# Editing a minibinder against an Enterococcus AraC effector-binding domain

The target is an AraC effector-binding domain-containing protein from Enterococcus, possibly a single domain of it.

Target sequence: MHFEQIVKPEQWILSQSFTVKVEEIPQVIGPTFMKLGGFIQEQGIQILSTPFVSYKNMDESGGVDETSVKMEVGFPVAEEVKNASTIASDSYFLPSYKALSYLYVGRYEEMTDPYFAMLDEIKRIGGKFIGTSYEYYLSDEEIPAEQQETIMELVYE

Starting binder sequence: MKFLDLLEEYFNSEEGEERFEEFFPPEVLEEFKEKLKEFRESGKYNFISVLSEIARILFRAAFR

A model of the two together, with the target as the first chain:
């Protein structure tokens, strides 16, 4: 596995943030993808890439408090979306950050090993995982689930 | 693994199924439940891997 050390450029975000129990996560992700995607299409908003899910309060081992998961569901966008509040969402300028990045392709059971290896690689290079991840979902509906592509990012300092 | 127990228990309950089906058809819920079962049977998973696969299912369903 080849991980890439990246400096993610600063960019505008259109998103909604949540603090939820772990069992609630699926039912905030799906509807939020649909809401933001529909709004983007309706308003003609220029996106920079595919949607993401981000977890904000992970511990050093990649775990979370299952009763209080801080997360964000969103899209990188070309400019501030000033009317985001009309759909109970936010738009803000995300500063540049360092991350370890990996393009994951394949079956779900193989994803566990890359995540653990990424945490180890951050330590190996002298970095500190700060508990923030980003995942970008690249595949469309025509691609079988086992061939879906996901960009995995672990933010470190 | 507590988080997998929480997910399975909720989405096999009447409330969990009703809430999920407000946005997605039953076949997506069944795919979701099958993935949870596969994770349990494999024994090889963590928080990120489970929820990442679920998010991929939901992404496909949301943008179909």
């Amino acid at each position: 596995m080849h991980f890439e050390q990246i400096v993610k450029p600063e960019q505008w975000i259109l998103s909604q943030s949540f603090t939820v129990k772990v069992e609630e996560i699926p039912q905030v992700i799906g509807p939020t993808f649909m809401k933001l995607g529909g709004f983007i299409q309706e308003q003609g908003i220029q996106i920079l890439s595919t949607p993401f899910v981000s977890y904000k309060n992970m511990d050093e081992s990649g775990g979370v408090d299952e009763t209080s998961v801080k997360m964000e569901v969103g899209f990188p966008v070309a400019e501030e979306v000033k009317n985001a509040s009309t759909i109970a969402s936010d738009s803000y300028f995300l500063p540049s950050y360092k991350a370890l990045s990996y393009l994951y392709v394949g079956r779900y059971e193989e994803m566990t090993d890359p995540y653990f290896a990424m945490l180890d690689e951050i330590k190996r290079i002298g970095g500190k995982f700060i508990g923030t991840s980003y995942e970008y979902y690249l595949s469309d509906e025509e691609i079988p689930a086992e061939q879906q592509e996901t960009i995995m990012e672990l933010v470190y300092e | 693994m507590k988080f997998l127990d929480l997910l399975e228990e909720y989405f096999n309950s009447e409330e969990g199924e009703e809430r999920f089906e407000e946005f997605f058809p039953p076949e997506v819920l069944e795919e979701f439940k099958e993935k949870l079962k596969e994770f349990r049977e494999s024994g090889k998973y963590n928080f990120i891997s489970v929820l990442s696969e679920i998010a991929r299912i939901l992404f496909r369903a949301a943008f179909r």

All structures and binding outcomes here are computed predictions, and none has been measured in an experiment.

## Design 1: F39L

The helix 3 edit F39L in the binder is predicted to weaken binding to the target. F39 rests against the target's Y108, whereas the leucine variant cannot be placed on the target with confidence. Leucine is also hydrophobic, so the broad aromatic face may be what matters. The starting design remains the running best.

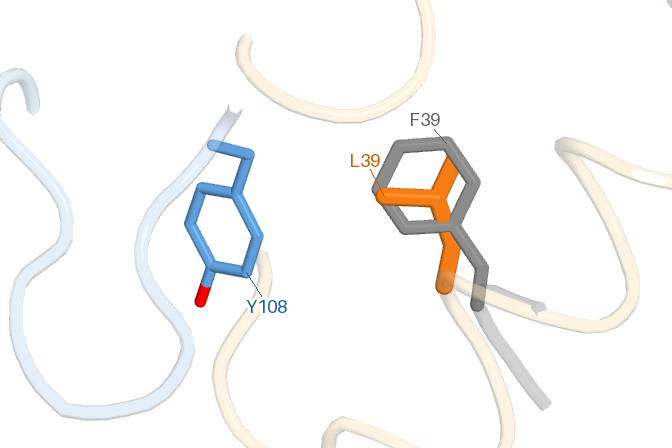
F39L beside target Y108, with the old side chain gray, the new one orange and the target's residues blue. In every panel, a dashed line is a polar contact in that particular model; the text counts only contacts that most of the models share.

## Design 2: F24A + I48V

F24A + I48V makes predicted binding essentially no different. Alanine gives up the contacts that loop residue F24 makes with target G30 and M34. In helix 4, the shorter V48 keeps target Y115 but loses M58. Binder F23 gains target Q27 and G30, which may compensate. Neither edit is kept.

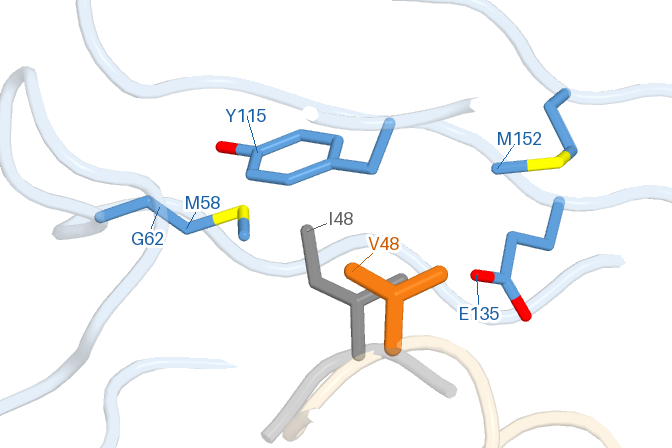
I48V with target M58, Y115 and E135.

## Design 3: F47W

Introduce F47W and the prediction is an improvement in binding. At the start of helix 4, F47 lies against target V22, I25, Y55 and V64. Tryptophan keeps the last two, reaches M58 and G63, and forms a hydrogen bond to the target backbone at G62. Its larger ring has an NH donor that phenylalanine lacks, a plausible source of the gain. This design becomes the running best.

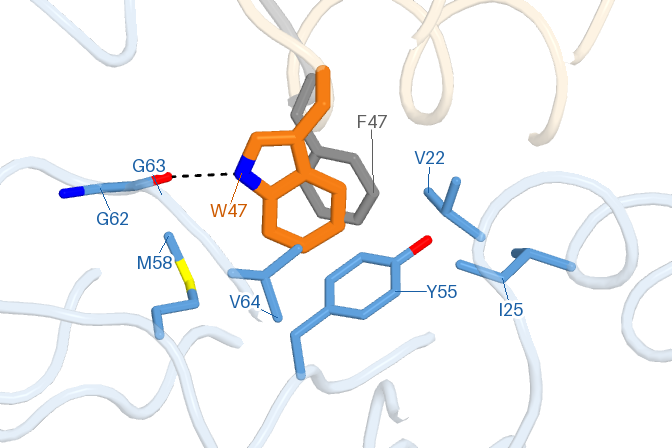
F47W among target Y55, M58, G62 and V64.

## Design 4: R19K + F23Y + L51M + R56S

The helix 2 and helix 4 edits R19K + F23Y + L51M + R56S are predicted to strengthen binding. Position 19 has little contact before or after, and Y23 stays on target P31. The flexible M51 adds target V22 to leucine's contacts with I25 and P26. S56 sits against target Y108, giving up arginine's packing and its hydrogen bonds to target T150 and the G106 backbone.

A design can therefore lose hydrogen bonds and still improve, although no single edit can be credited here. All four pass into the running best.

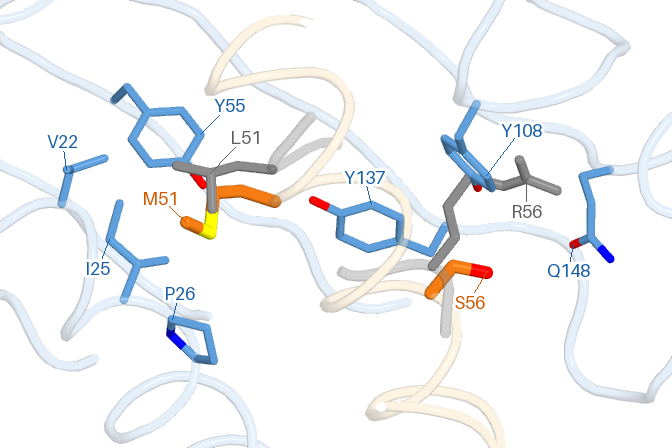
R56S and L51M with target V22, I25, P26 and Y108.

## Design 5: L7K + F24Y + E53D + I54R

L7K + F24Y + E53D + I54R makes predicted binding much weaker. In the running best, L7 and I54 both touch target P26, F24 covers target G30 and M34, and E53 meets target Y108. The variant has no reliable placement, so its contacts are unknown. Putting two charges around a nonpolar proline is one possible cause. The edits are discarded.

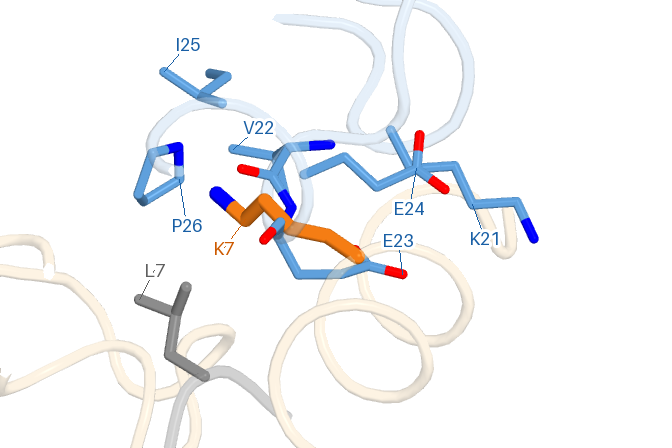
L7K, overlaid on the earlier design's pose, near target V22, E23 and P26.

## Design 6: F3L + L6D + Y45I + F63N

Introduce F3L + L6D + Y45I + F63N and there is no clear shift in predicted binding. L3 keeps target V22, D6 puts a negative charge near target E23, and position 45 stays peripheral. N63 loses the ring's contacts with target F33, G37 and F75. A new salt bridge from binder R60 to target E142 may offset these apparent costs. The running best is unchanged.

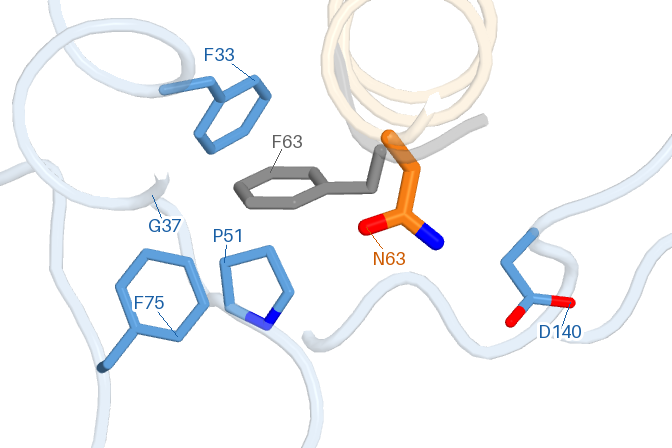
F63N with target F33, G37, F75 and D140.

## Design 7: S52K

The helix 4 edit S52K in the binder is predicted to weaken binding sharply. Serine fits against target Y108 and M111 and hydrogen-bonds to E135. Lysine might seem a natural partner for that glutamate, but it lies along target E135, T150 and M152 without forming a salt bridge. The site probably cannot house a long, charged side chain comfortably. S52 stays.

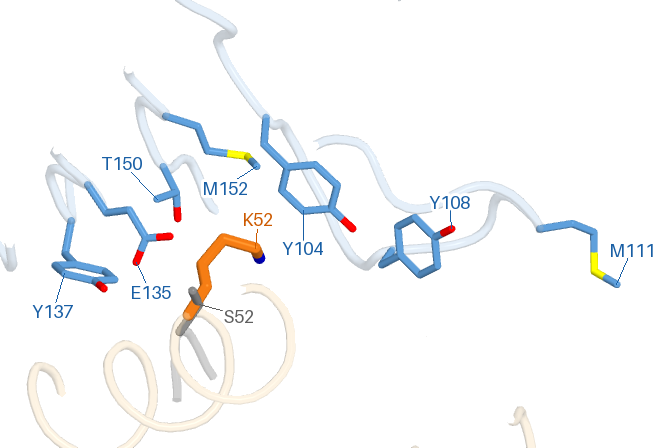
S52K among target Y108, M111, E135, T150 and M152.

## Design 8: W47F + F59Y

W47F + F59Y makes predicted binding stronger. The restored F47 loses target M58 and the hydrogen bond to G62 but regains I25. Farther along helix 4, Y59 keeps target F33, P51 and Y137, leaves T50, and reaches S139 and D140. Tyrosine plausibly suits this boundary between a hydrophobic patch and a polar loop.

Since neither edit is tested alone here, the result does not show that phenylalanine beats tryptophan at 47. Both enter the running best.

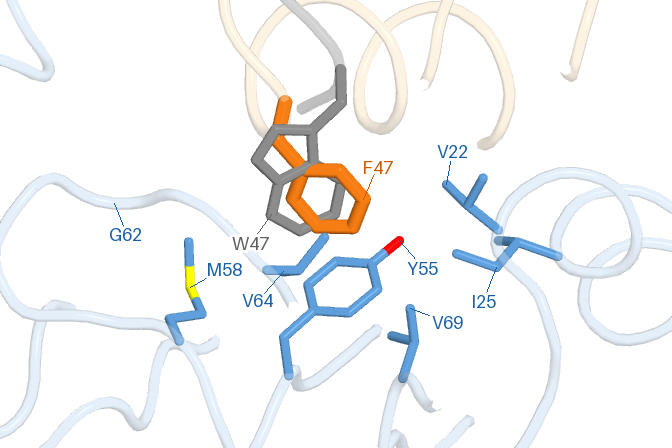
W47F among target V22, I25, Y55, M58 and V64.

## Design 9: L6E + Y45S + I48V + S52I

Introduce L6E + Y45S + I48V + S52I and the result is a steep decline in predicted binding. E6 trades packing on target V22 and E23 for a like charge beside E23. S45 remains marginal, V48 loses target Y55 and E135, and I52 extends to target E135, T150 and M152.

Crowding at 52 would agree with the lysine result, especially as I48V and an acid at 6 are tolerated in earlier combinations. The cause is not isolated, however, and the set is dropped.

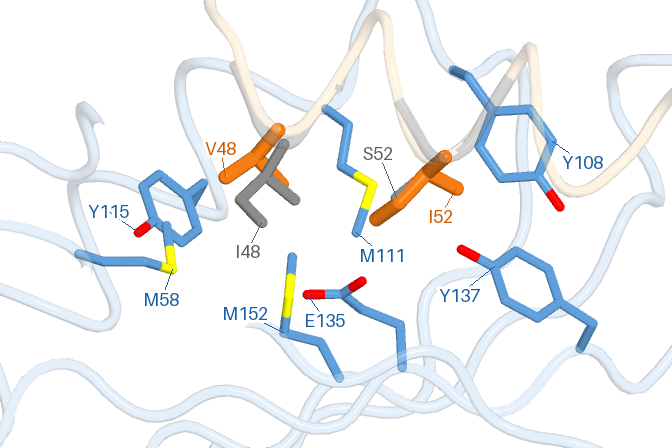
S52I and I48V with target M58, Y108, Y115, E135 and M152.

## Design 10: L7F + E38L + Y45K + L58R

The combination L7F + E38L + Y45K + L58R in the binder is predicted to weaken binding greatly. No dependable complex emerges, leaving only the old contacts as evidence. L7 touches target E23 and P26, E38 sits near target E109, and Y45 is peripheral. L58 lies against target P26, I29 and G30, a nonpolar stretch of helix likely to suit arginine poorly. None of the edits is kept.

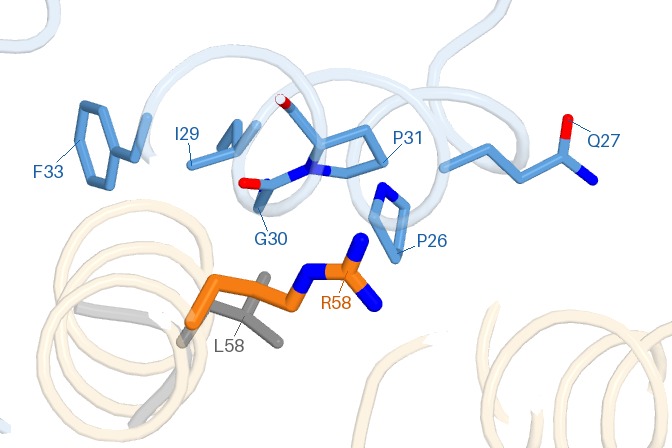
L58R with target P26, I29 and G30.

## Design 11: F39T + Y45F + R60E + F63Y

F39T + Y45F + R60E + F63Y makes predicted binding far weaker. T39 loses target Y108 and E109, F45 only grazes the surface, and Y63 leaves target F33 and G37. Position 60 moves from the target's acidic D140 and E141 to Y108 and Q148, as charge repulsion would suggest. Losing the ring at 39 echoes design 1, though the other edits may contribute. The running best stands.

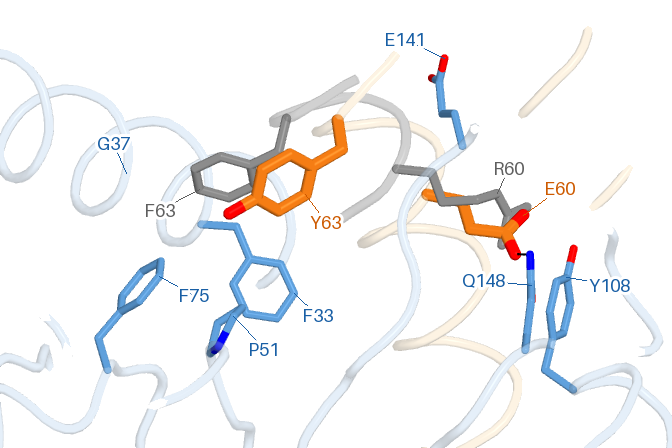
R60E and F63Y with target F33, Y108, E141 and Q148.

## Design 12: E15K + R64K

Introduce E15K + R64K and predicted binding hardly shifts. Position 15, in helix 2, has no lasting target contact with either charge, and the terminal residue loses only a glancing contact with target D140. Both seem too peripheral to matter, and neither edit is carried forward.

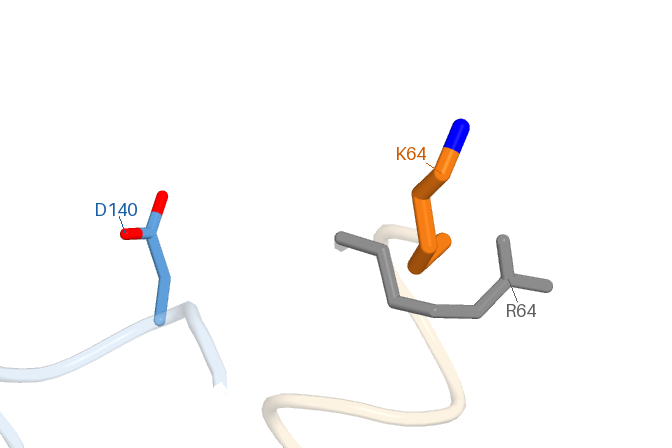
R64K near target D140.

## Design 13: S49A

The helix 4 edit S49A in the binder is predicted to leave binding about as it is. Alanine removes a hydrogen bond to target T112 and only brushes Y108, M111 and T112. The bond apparently adds little, perhaps because water can satisfy the same groups. The running best retains serine.

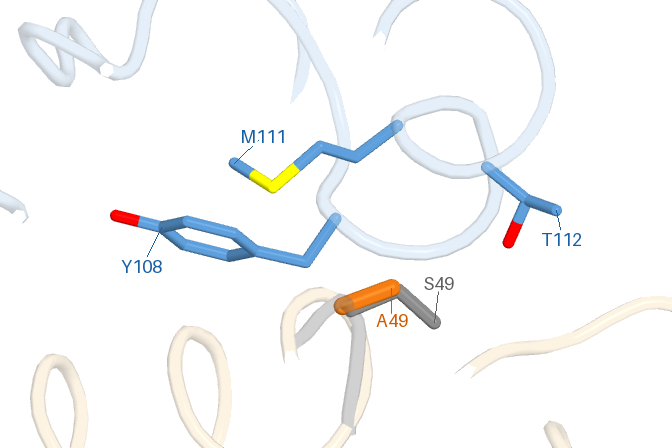
S49A beside target Y108, M111 and T112.

## Design 14: K2R + R64K

K2R + R64K makes no appreciable difference to predicted binding. R2 touches target E66 more lightly than lysine does, while K64 skims target D140, E141 and E142. Both edits preserve a positive charge near a chain end, which may explain the tolerance. Neither is adopted.

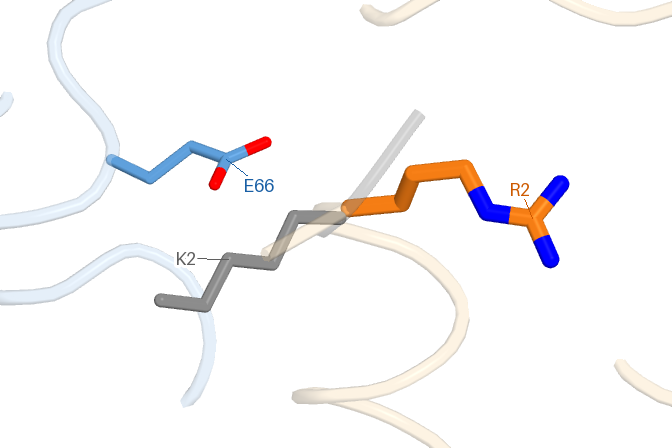
K2R beside target E66.

## Design 15: R64K

Introduce R64K alone and the prediction shows no real shift in binding. Lysine replaces a faint contact at target D140 with a salt bridge to E142. Ion pairs at a mobile terminus often yield little because they cost both hydration and freedom of movement, and that may apply here. R64 stays.

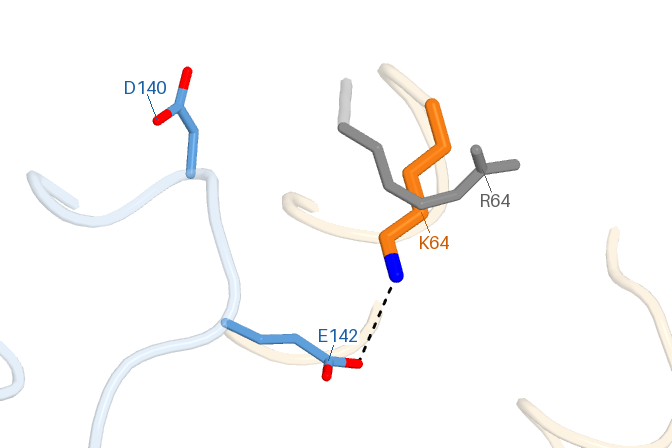
R64K with target D140 and E142.

## Design 16: M51G

The helix 4 edit M51G in the binder is predicted to weaken binding severely. Methionine nestles against target I25 and Y55, whereas glycine scarcely reaches Y55. Binder I48 also loses target Y55 and E135. Glycine probably leaves a hydrophobic cavity and may destabilize the helix. M51 is retained.

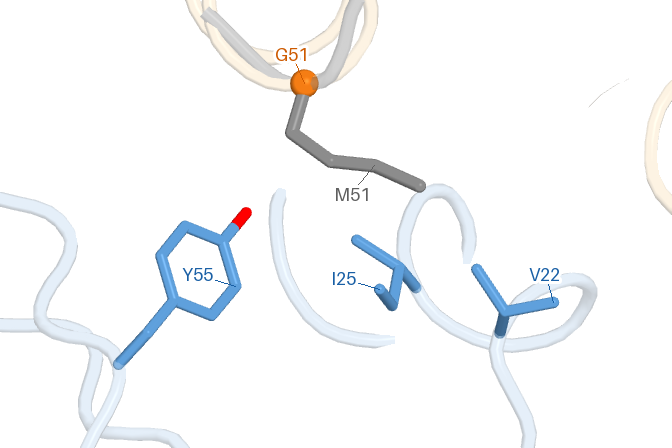
M51G with target V22, I25 and Y55.

## Design 17: L7W + S56T

L7W + S56T makes predicted binding much weaker. Both residues keep their partners and add hydrogen bonds, W7 to the target's V22 backbone and T56 to target Y108, so the local contacts do not explain the decline. Elsewhere, binder L6 loses target V22 and binder Y59 loses target Y137 and S139, suggesting that extra bulk disturbs the fit. The pair is discarded.

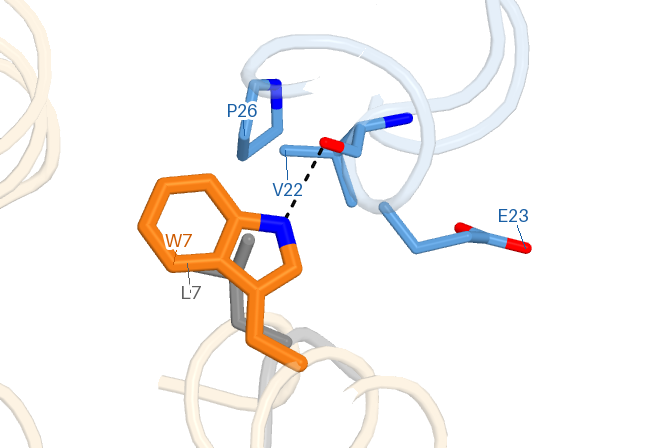
L7W beside target V22, E23 and P26.

## The final design: R19K + F23Y + L51M + R56S + F59Y

Design 8 is the best overall, with a confidently modelled interface and far better predicted binding than the start.

Final sequence: MKFLDLLEEYFNSEEGEEKFEEYFPPEVLEEFKEKLKEFRESGKYNFISVMSEIASILYRAAFR

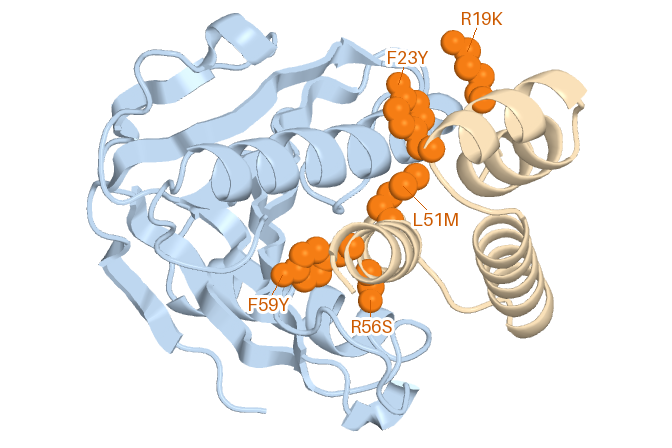
The final complex, with the target pale blue, the binder pale orange and side chains that differ from the start as orange spheres.

## What this target wants from a binder

The predictions favor an interface carried by binder helix 4. They support an aromatic residue at 47 and a substantial hydrophobic one at 51, facing the target's patch around I25 and Y55, with a small serine at 52 near target E135. Combined edits also suggest leucine at 58, serine at 56 and tyrosine at 59. Outside this helix, the predictions favor phenylalanine at 39 against target Y108 and, less certainly, leucine at 7 against target P26.

They disfavor bulk at 52, glycine at 51 and loss of the ring at 39. Charges against target P26 and an acid at binder position 60 are also suspect, though neither is tested alone. Edits at binder positions 2, 15, 49 and 64 change little, and an extra hydrogen bond or salt bridge does not by itself ensure stronger predicted binding.